Computed interface changes in an 83-residue minibinder against an archaeal acylphosphatase

The target was an acylphosphatase from Archaea, a member of a family of small enzymes that hydrolyse acyl phosphates. The sequence used may be a single domain of the protein.

Target sequence: MPSNVVRARILASGSVQGVGYRYKVARDARKLGIRGTVRNLDDGRVEIFCEADDRKQLDEFVREIGRSDFLIVVEDVQVMLEGQPGYGSHPNQSQKFDVEF

The binder was a minibinder of 83 residues.

Starting binder sequence: SDEEKEDENGEIVATEPYAVEIVKNNRKRTLKKLKKMRKKNAEMSDDDFRKAVLKKIFKFLGLKDGKKLEAEINSIVDEVLAA

Predicted starting complex, target first:
């Protein structure tokens, strides 16, 4: 059967806004084949909705986006899978990864 | 958007004006990090240190060149080297 697809909402906390983090996330996502979106939240966190081919791919993406680099300091990464509390509404499907404002 | 563009490989990167804004808005943190980098690389000549910093920050921001970004970074490096 075709679908091992996993979807998640991810919330990153730390020094993650105004430091190029959304673009790092988008680059990591495209390198790994992750679809979805990233945007800044008013509370200082960064929100990612993503779709991966399987759980292994999602786990790799989560590891990459959790790495600090220079001005980017990732203090926490919270992952909510589709169907878990905190996931919310599923955004429109995307065939690529986009940065939102 | 004025904040993003695609590079030659289709990757999303910041534009030079936005990259300059990032460095300007984080000047104090950048200065602190570059001072630490200088201490860890005390053997490096001033010129080699400057080149290493430019390479690091351009790579971090996803840009290959940019005169305004270079000038902003060099202003901070000058302060590190004067200390």
């Amino acid at each position: 059967m075709p679908s091992n697809v996993v979807r998640a909402r991810i919330l990153a906390s730390g020094s993650v806004q105004g430091v190029g983090y959304r673009y790092k996330v988008a680059r990591d996502a495209r390198k790994l084949g992750i679809r979805g979106t990233v945007r800044n939240l008013d509370d200082g966190r960064v929100e990612i909705f993503c779709e991966a081919d399987d759980r292994k791919q999602l786990d790799e993406f989560v590891r990459e986006i959790g790495r600090s680099d220079f001005l980017i300091v990732v203090e926490d990464v919270q992952v909510m899978l589709e169907g878990q509390p905190g996931y919310g509404s599923h955004p429109n499907q995307s065939q690529k990864f986009d940065v939102e404002f | 958007s004025d904040e993003e563009k695609e590079d030659e490989n289709g990757e999303i990167v910041a534009t030079e004006p936005y990259a300059v804004e990032i460095v300007k808005n984080n000047r104090k943190r950048t200065l602190k990090k570059l001072k630490k980098m200088r201490k860890k690389n005390a053997e490096m000549s001033d010129d080699d240190f400057r080149k290493a910093v430019l390479k690091k920050i351009f790579k971090f921001l996803g840009l290959k060149d940019g005169k305004k970004l270079e000038a902003e970074i060099n202003s901070i490096v000058d302060e590190v080297l004067a200390a």

No binding was measured for this document: structures and outcomes alike are computed, and every effect described is a prediction.

The site on the target combined three kinds of surface. One was a helix carrying R22, Y23, A26, R27 and R30, rich in positive charge. The second was a pair of loops, G18 to G20 and D69 to I72, the latter exposing the greasy side chains of F70, L71 and I72. The third was the segment F97 to V99, with F101 close by. In the starting model, the binder's N-terminal strands lay against the target's helix and its 97–101 segment, while the binder's two helices covered the loops. Each candidate below is compared with the current lead, which at first was the starting design.

The first candidate carried E6F+L34W. On the binder's first strand, E6 formed a salt bridge with target R30; on its first helix, L34 made only slight contact with target F70. Variant E6F+L34W on the binder was predicted to have decreased affinity relative to the current lead, which was therefore kept. In the model, F6 lay against R30 and W34 rested on F70. A likely reason is that the added aromatic contacts did not make up for the lost charge pairing at R30, though the two changes were not separated.

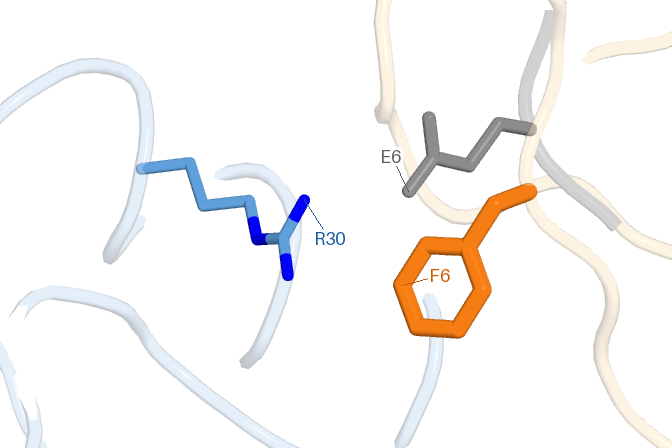
Close-up of E6F near target residue R30, with the old side chain in gray, the new one in orange and the target's residues in blue. The close-ups each come from a single predicted structure, whose polar contacts are dashed; some don't hold up in repeat predictions, and the text doesn't count them.

The next candidate made a single change, I22L, on the binder's first helix. I22 sat against V19 in the target's glycine-rich loop. The interaction between the target and the I22L variant was predicted to suffer, and by a large margin, so the lead did not change. L22 still touched V19, but the hydrogen bond between binder Y18 and target R22 disappeared, as did the contacts of K56 with F70 and of F60 with L71. Leucine and isoleucine are equally greasy and similar in size, so the cause may be a difference in shape; the contacts alone do not account for so large a drop.

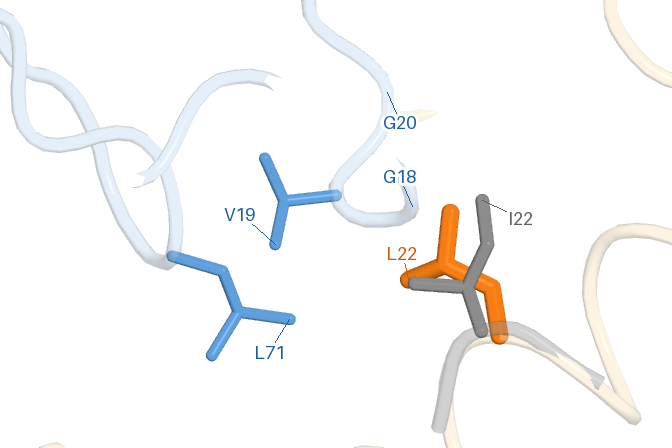
Close-up of I22L beside target residues G18, V19, G20 and L71.

Four changes came together in the following candidate: E4F+K56L+K59D+F60Y. E4, on the first strand, touched target Y23 and F101. On the second helix, K56 lay along F70, K59 had no steady contact, and F60 covered D69, F70, L71 and I72. Binding of the target by this binder after E4F+K56L+K59D+F60Y was predicted to have improved, and the candidate became the current lead. F4 now reached R22, Y23, V99 and F101, L56 kept the contact with F70, and D59 came only near R27. Y60 held all of F60's contacts and added a side-chain hydrogen bond to the backbone of V19. The binder lost a backbone hydrogen bond from E3 to Y23 and the contact of Y18 with Y23. The wider aromatic contact and the tyrosine's hydroxyl plausibly helped, but the gain belongs to the set, not to any one member.

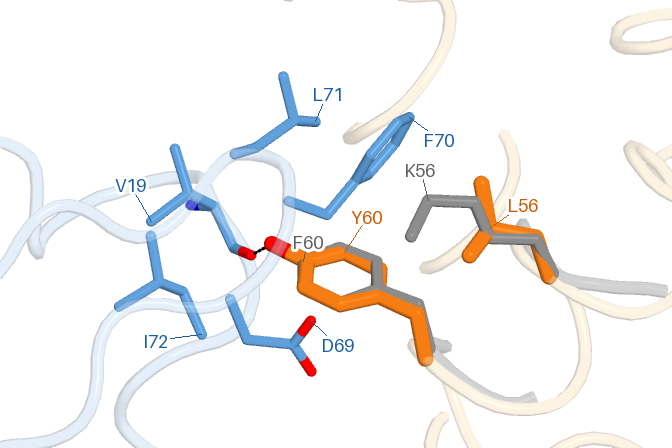
Close-up of F60Y and K56L near target residues V19, D69, F70, L71 and I72.

Position 60 was then changed alone, as Y60L. In the lead, Y60 bonded to the backbone of V19 and lay over D69, F70, L71 and I72. Introducing Y60L was predicted to lower binding to the target by a large margin, and Y60 was retained. L60 touched only F70. K33 and L34 picked up contacts with L71 and F70, and D59 gained a backbone hydrogen bond to R27, while I12 lost Y23. The likely reason is that leucine has neither the aromatic ring nor the polar group with which tyrosine met this loop.

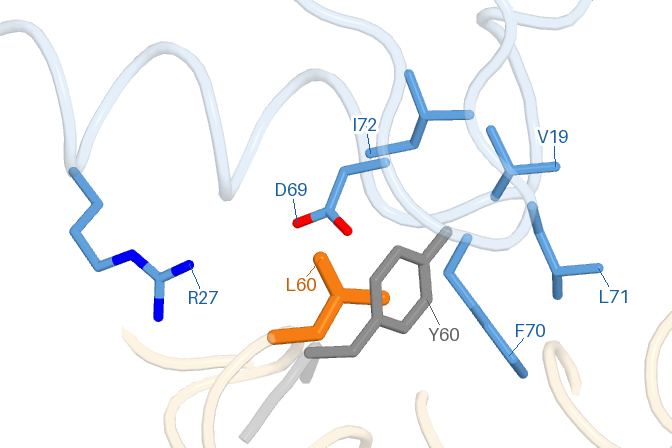
Close-up of Y60L near target residues V19, R27, D69, F70, L71 and I72.

Another candidate paired T30I with Y60E. T30, on the first helix, only grazed F70 and L71; Y60 had the broad contacts just described. Relative to the current lead, T30I+Y60E was predicted to bind probably worse, and it was not carried forward. I30 made fuller contact with F70 and L71. E60 formed side-chain hydrogen bonds to the backbone of F70, L71 and I72, but lost the one to V19 and placed its negative charge close to target D69. Repulsion between these like charges, with the loss of the ring, may explain the result, although T30I was not tested apart from it.

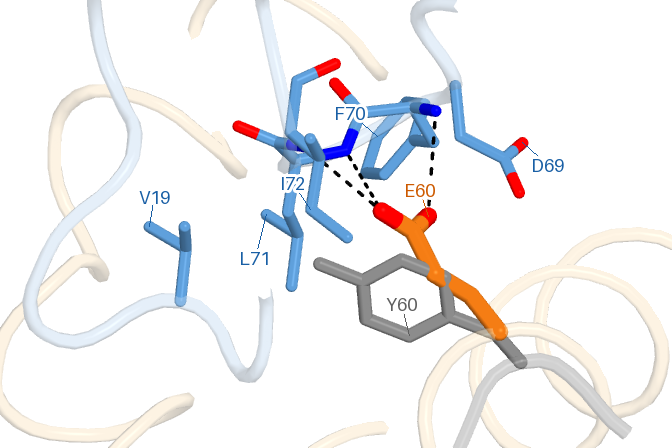
Close-up of Y60E near target residues V19, D69, F70, L71 and I72.

A14I was a single change on the binder's second strand, where A14 was barely within reach of target Y23. The predicted verdict on A14I was improved binding, and the change was carried forward. I14 made firm contact with Y23, the only contact difference seen. The larger greasy side chain probably buried more of the tyrosine than alanine could.

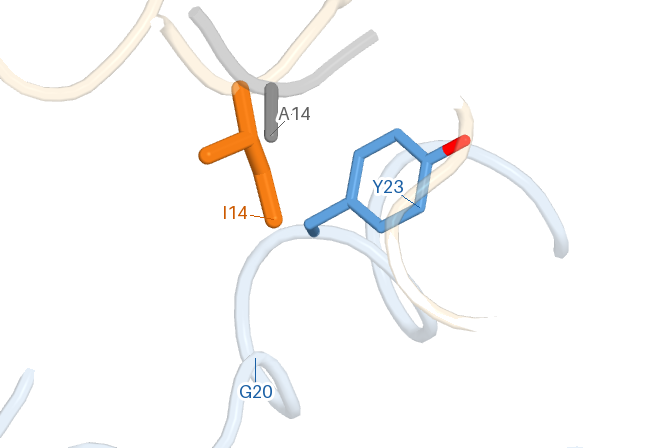
Close-up of A14I near target residues G20 and Y23.

The next candidate combined E6A+E11R+I22L+G62L. In the lead, E6 formed salt bridges with R30 and K96, E11 came only near R30, I22 touched V19, and G62, in the loop after the second helix, skirted Y23 and R27. Variant E6A+E11R+I22L+G62L on the binder was predicted to have decreased affinity relative to the current lead, which stayed in place. A6 touched nothing steadily, R11 sat loosely near R27 and R30, L22 kept V19, and L62 lay against R27. T30, K33 and L34 gained contacts on the F70 and L71 loop, but Y18 again lost its bond to R22. Removing negative charge beside a basic patch is a plausible cause; no single change can be blamed.

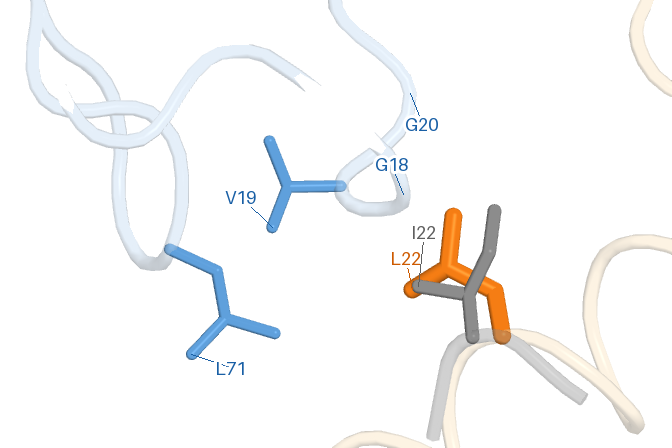
Close-up of I22L beside target residues G18, V19, G20 and L71.

E6K+K28D followed. E6 still bridged to R30 and K96, whereas K28, on the first helix, had no steady contact with the target. The interaction between the target and the E6K+K28D variant was predicted to benefit, and both changes entered the current lead. K6 formed a salt bridge with target D98, although it also lay close to the like-charged R30. E11 took up a salt bridge with R30, and I12 gained contacts with D98 and V99. D28 still touched nothing. The likely reason is that lysine suited the acidic D98 while E11 met the charge of R30, although the share due to K28D is unknown.

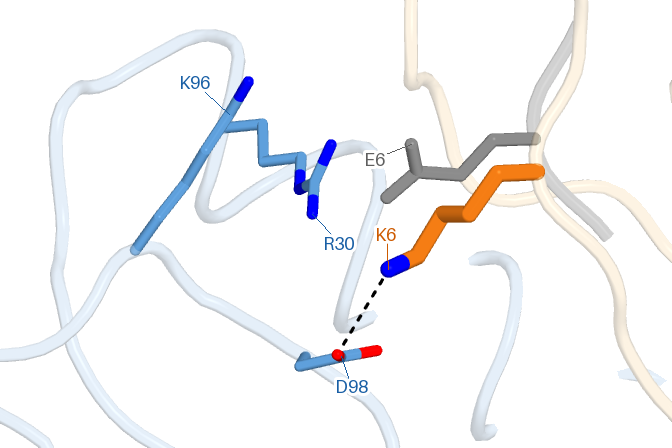
Close-up of E6K near target residues R30, K96 and D98.

S1M changed the binder's first residue, which had no steady contact with the target. Binding of the target by this binder after S1M was predicted to have remained comparable, and S1 was kept. M1 also touched nothing. Small shifts appeared elsewhere: E11 lay against R30, I12 moved from R30 to A26, K6 drew away from R30, and G10 lost its backbone hydrogen bond to R30. A residue making no contact before or after would be expected to matter little.

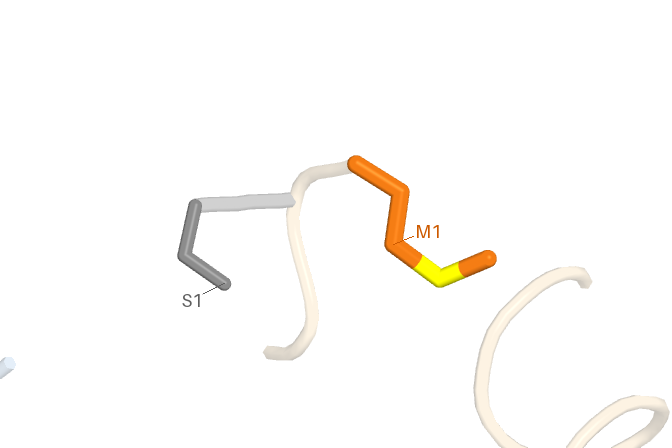
The S1M change, with the old binder laid onto the new pose and no target residue close enough to be drawn.

E3K reversed a charge in the N-terminal loop, where E3 formed a salt bridge with target R22. Introducing E3K was predicted to leave binding to the target about intact, and the lead was unchanged. K3 sat close to R22 with the same charge, and I12 gained a contact with A26. On charge alone a loss would be expected, so the contacts do not explain the result; the original salt bridge may have contributed little.

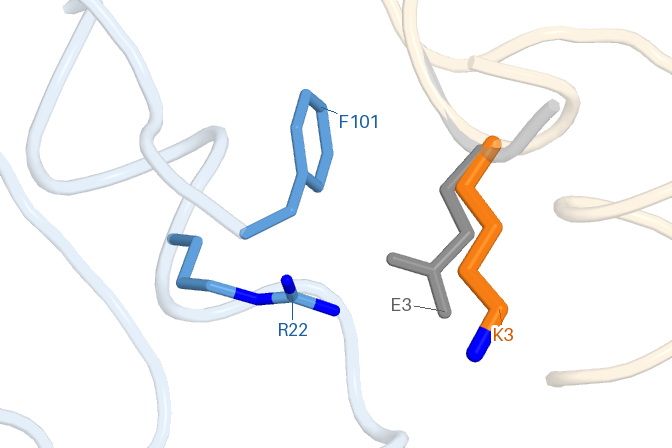
Close-up of E3K near target residues R22 and F101.

E11L+R29I altered the second strand and the first helix. E11 formed a salt bridge with R30; R29 lay against L71 and its side chain hydrogen-bonded to that residue's backbone. Relative to the current lead, E11L+R29I was predicted to bind probably about the same, and it was set aside. L11 lay against R30 and I29 against L71, both without the polar bonds. I12 exchanged R30 and D98 for A26, and K6 was no longer close to R30. Greasy contact may have offset the lost polar contacts, but the pair was tested only together.

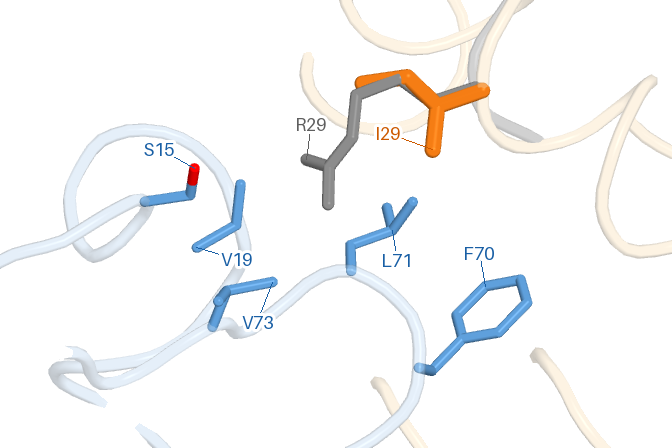
Close-up of R29I near target residues S15, V19, F70, L71 and V73.

In I12V+L56I, I12 began in contact with R30, D98 and V99, and L56 with F70. The predicted verdict on I12V+L56I was essentially unchanged binding, and the lead stood. V12 touched A26, D98 and V99, while I56 lost its steady contact. E11 gained a salt bridge with K96 and contact with R30, and N9 a backbone hydrogen bond to K96; G10 lost its backbone bond to R30, and K6 moved away from that arginine. Valine is only slightly smaller than isoleucine and just as greasy, which probably made it an easy exchange.

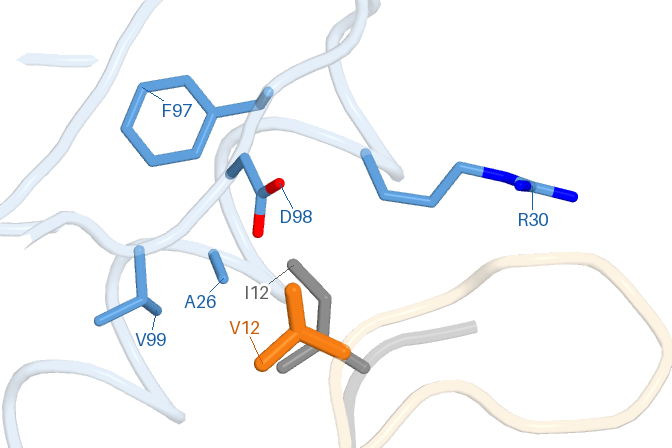
Close-up of I12V near target residues A26, R30, F97, D98 and V99.

The same strand position was next given a polar side chain, I12Q, replacing the isoleucine that touched R30, D98 and V99. Variant I12Q on the binder was predicted to have affinity roughly matched to the current lead, which was retained. Q12 kept V99 and hydrogen-bonded to its backbone. E11 gained contact with R30, but K6 lost its salt bridge with D98 along with its closeness to R30, and G10 lost its backbone bond to R30. The new polar bond may have repaid part of the lost greasy contact.

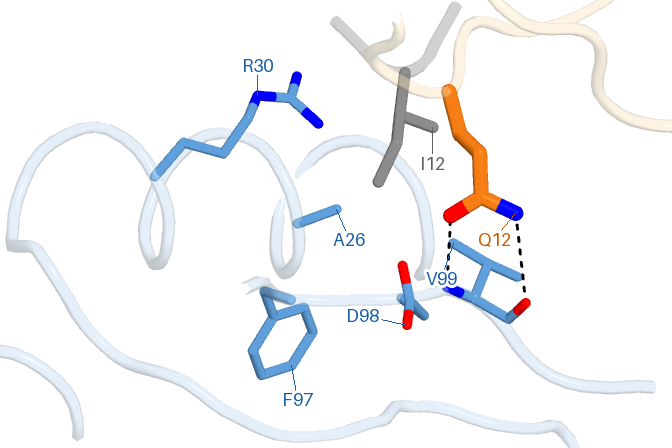
Close-up of I12Q near target residues A26, R30, F97, D98 and V99.

E3P+F4V+L56F+G62K changed four positions. E3 formed a salt bridge with R22, F4 covered R22, Y23 and V99, L56 lay against F70, and G62 was marginally near Y23. The interaction between the target and the E3P+F4V+L56F+G62K variant was predicted to suffer, and none of the changes was kept. P3 touched nothing steadily, V4 reached only F101, F56 stayed on F70, and K62 lay against R27. The salt bridge from E11 to R30 was also lost, as were the contacts of I22 with G18 and of Y60 with L71. The smaller V4 covering less of the target is a reasonable suspect, but not an isolated one.

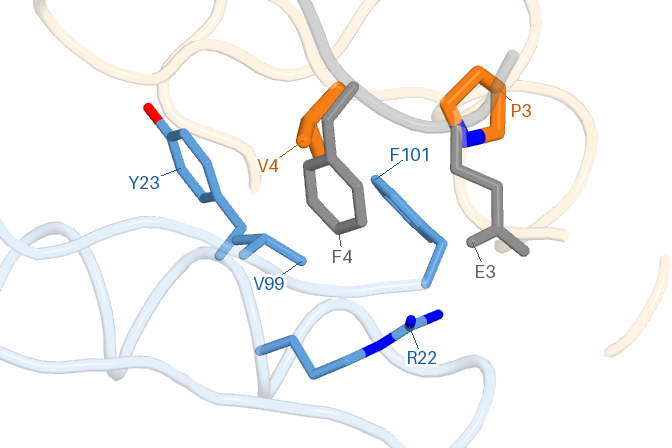
Close-up of F4V and E3P near target residues R22, Y23, V99 and F101.

R29K tested the first-helix arginine by itself, with R29 again on L71 and bonded to its backbone. Binding of the target by this binder after R29K was predicted to have remained comparable, so R29 stayed. K29 only brushed S15 and L71. Lysine preserved the positive charge, yet the visible contacts shrank, which suggests that R29's own contacts counted for little in the prediction.

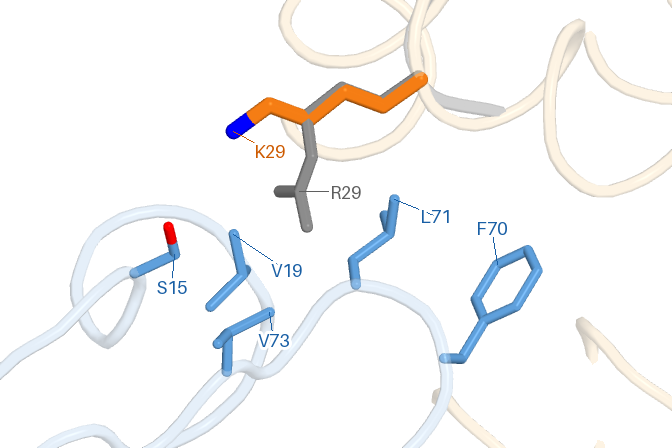
Close-up of R29K near target residues S15, V19, F70, L71 and V73.

S1D+F4A+R29L+L56F also made four changes at once. S1 had no steady contact, F4 covered R22, Y23 and V99, R29 held L71, and L56 lay on F70. Introducing S1D+F4A+R29L+L56F was predicted to lower binding to the target, and the lead was not replaced. D1 remained free of the target, A4 kept only Y23, and L29 and F56 stayed on L71 and F70. E3 gained a hydrogen bond to Y23 and contact with F101, and I12 gained contact with Y23. Alanine's small size may have left the surface around Y23 less covered, though the changes were not separated.

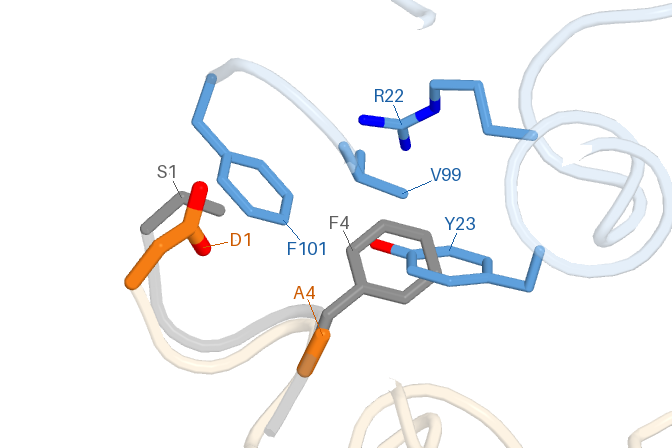
Close-up of F4A and S1D near target residues R22, Y23, V99 and F101.

The overall best was therefore the lead set by E6K+K28D, which also carried E4F, K56L, K59D, F60Y and A14I. It was predicted to bind far better than the starting design, and its modelled interface was confident.

Final binder sequence: SDEFKKDENGEIVITEPYAVEIVKNNRDRTLKKLKKMRKKNAEMSDDDFRKAVLKLIFDYLGLKDGKKLEAEINSIVDEVLAA

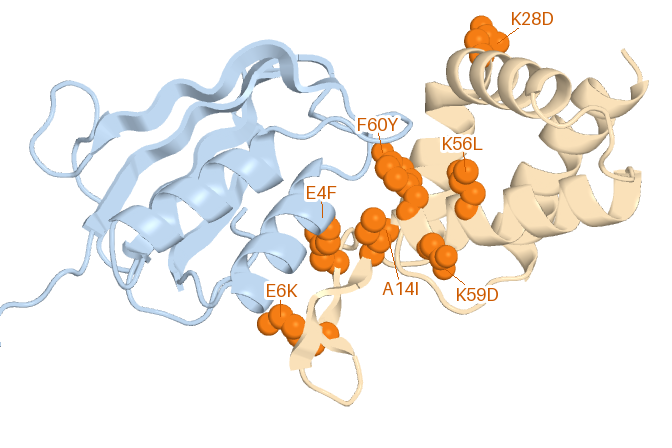
The whole final complex, with the target in pale blue, the binder in pale orange, and the side chains that differ from the start as orange spheres.

Taken together, the predictions favor a binder that meets each part of this target with matching chemistry. Over the loop from D69 to I72, they favor a tyrosine at position 60: leucine there was strongly disfavored on its own, and glutamate, which brings negative charge near D69, fared worse alongside T30I. Against V19, they favor isoleucine at position 22, since leucine alone was predicted to cost a great deal. Against Y23, they favor a larger greasy residue at position 14 over alanine. An aromatic residue at position 4 looks useful over R22, Y23 and V99, but the evidence is indirect, because F4 arrived within a successful set and its smaller replacements were tried only within unsuccessful ones.

Charge should follow the target's own pattern. Lysine at position 6 can pair with D98 while glutamate at position 11 pairs with R30, although E11L was tolerated alongside R29I. Phenylalanine and alanine at position 6 appeared only in candidates predicted to be worse, each with other changes. Positions 1, 3, 12 and 29 look more forgiving: methionine at 1, lysine at 3, glutamine at 12 and lysine at 29 each left predicted binding about the same. At position 56, leucine belonged to a favorable set and isoleucine to a neutral pair, while phenylalanine appeared only in unfavorable groups, so its effect remains open. The main things to avoid, on these predictions, are losing the tyrosine at 60, reshaping the isoleucine at 22, and placing negative charge against D69.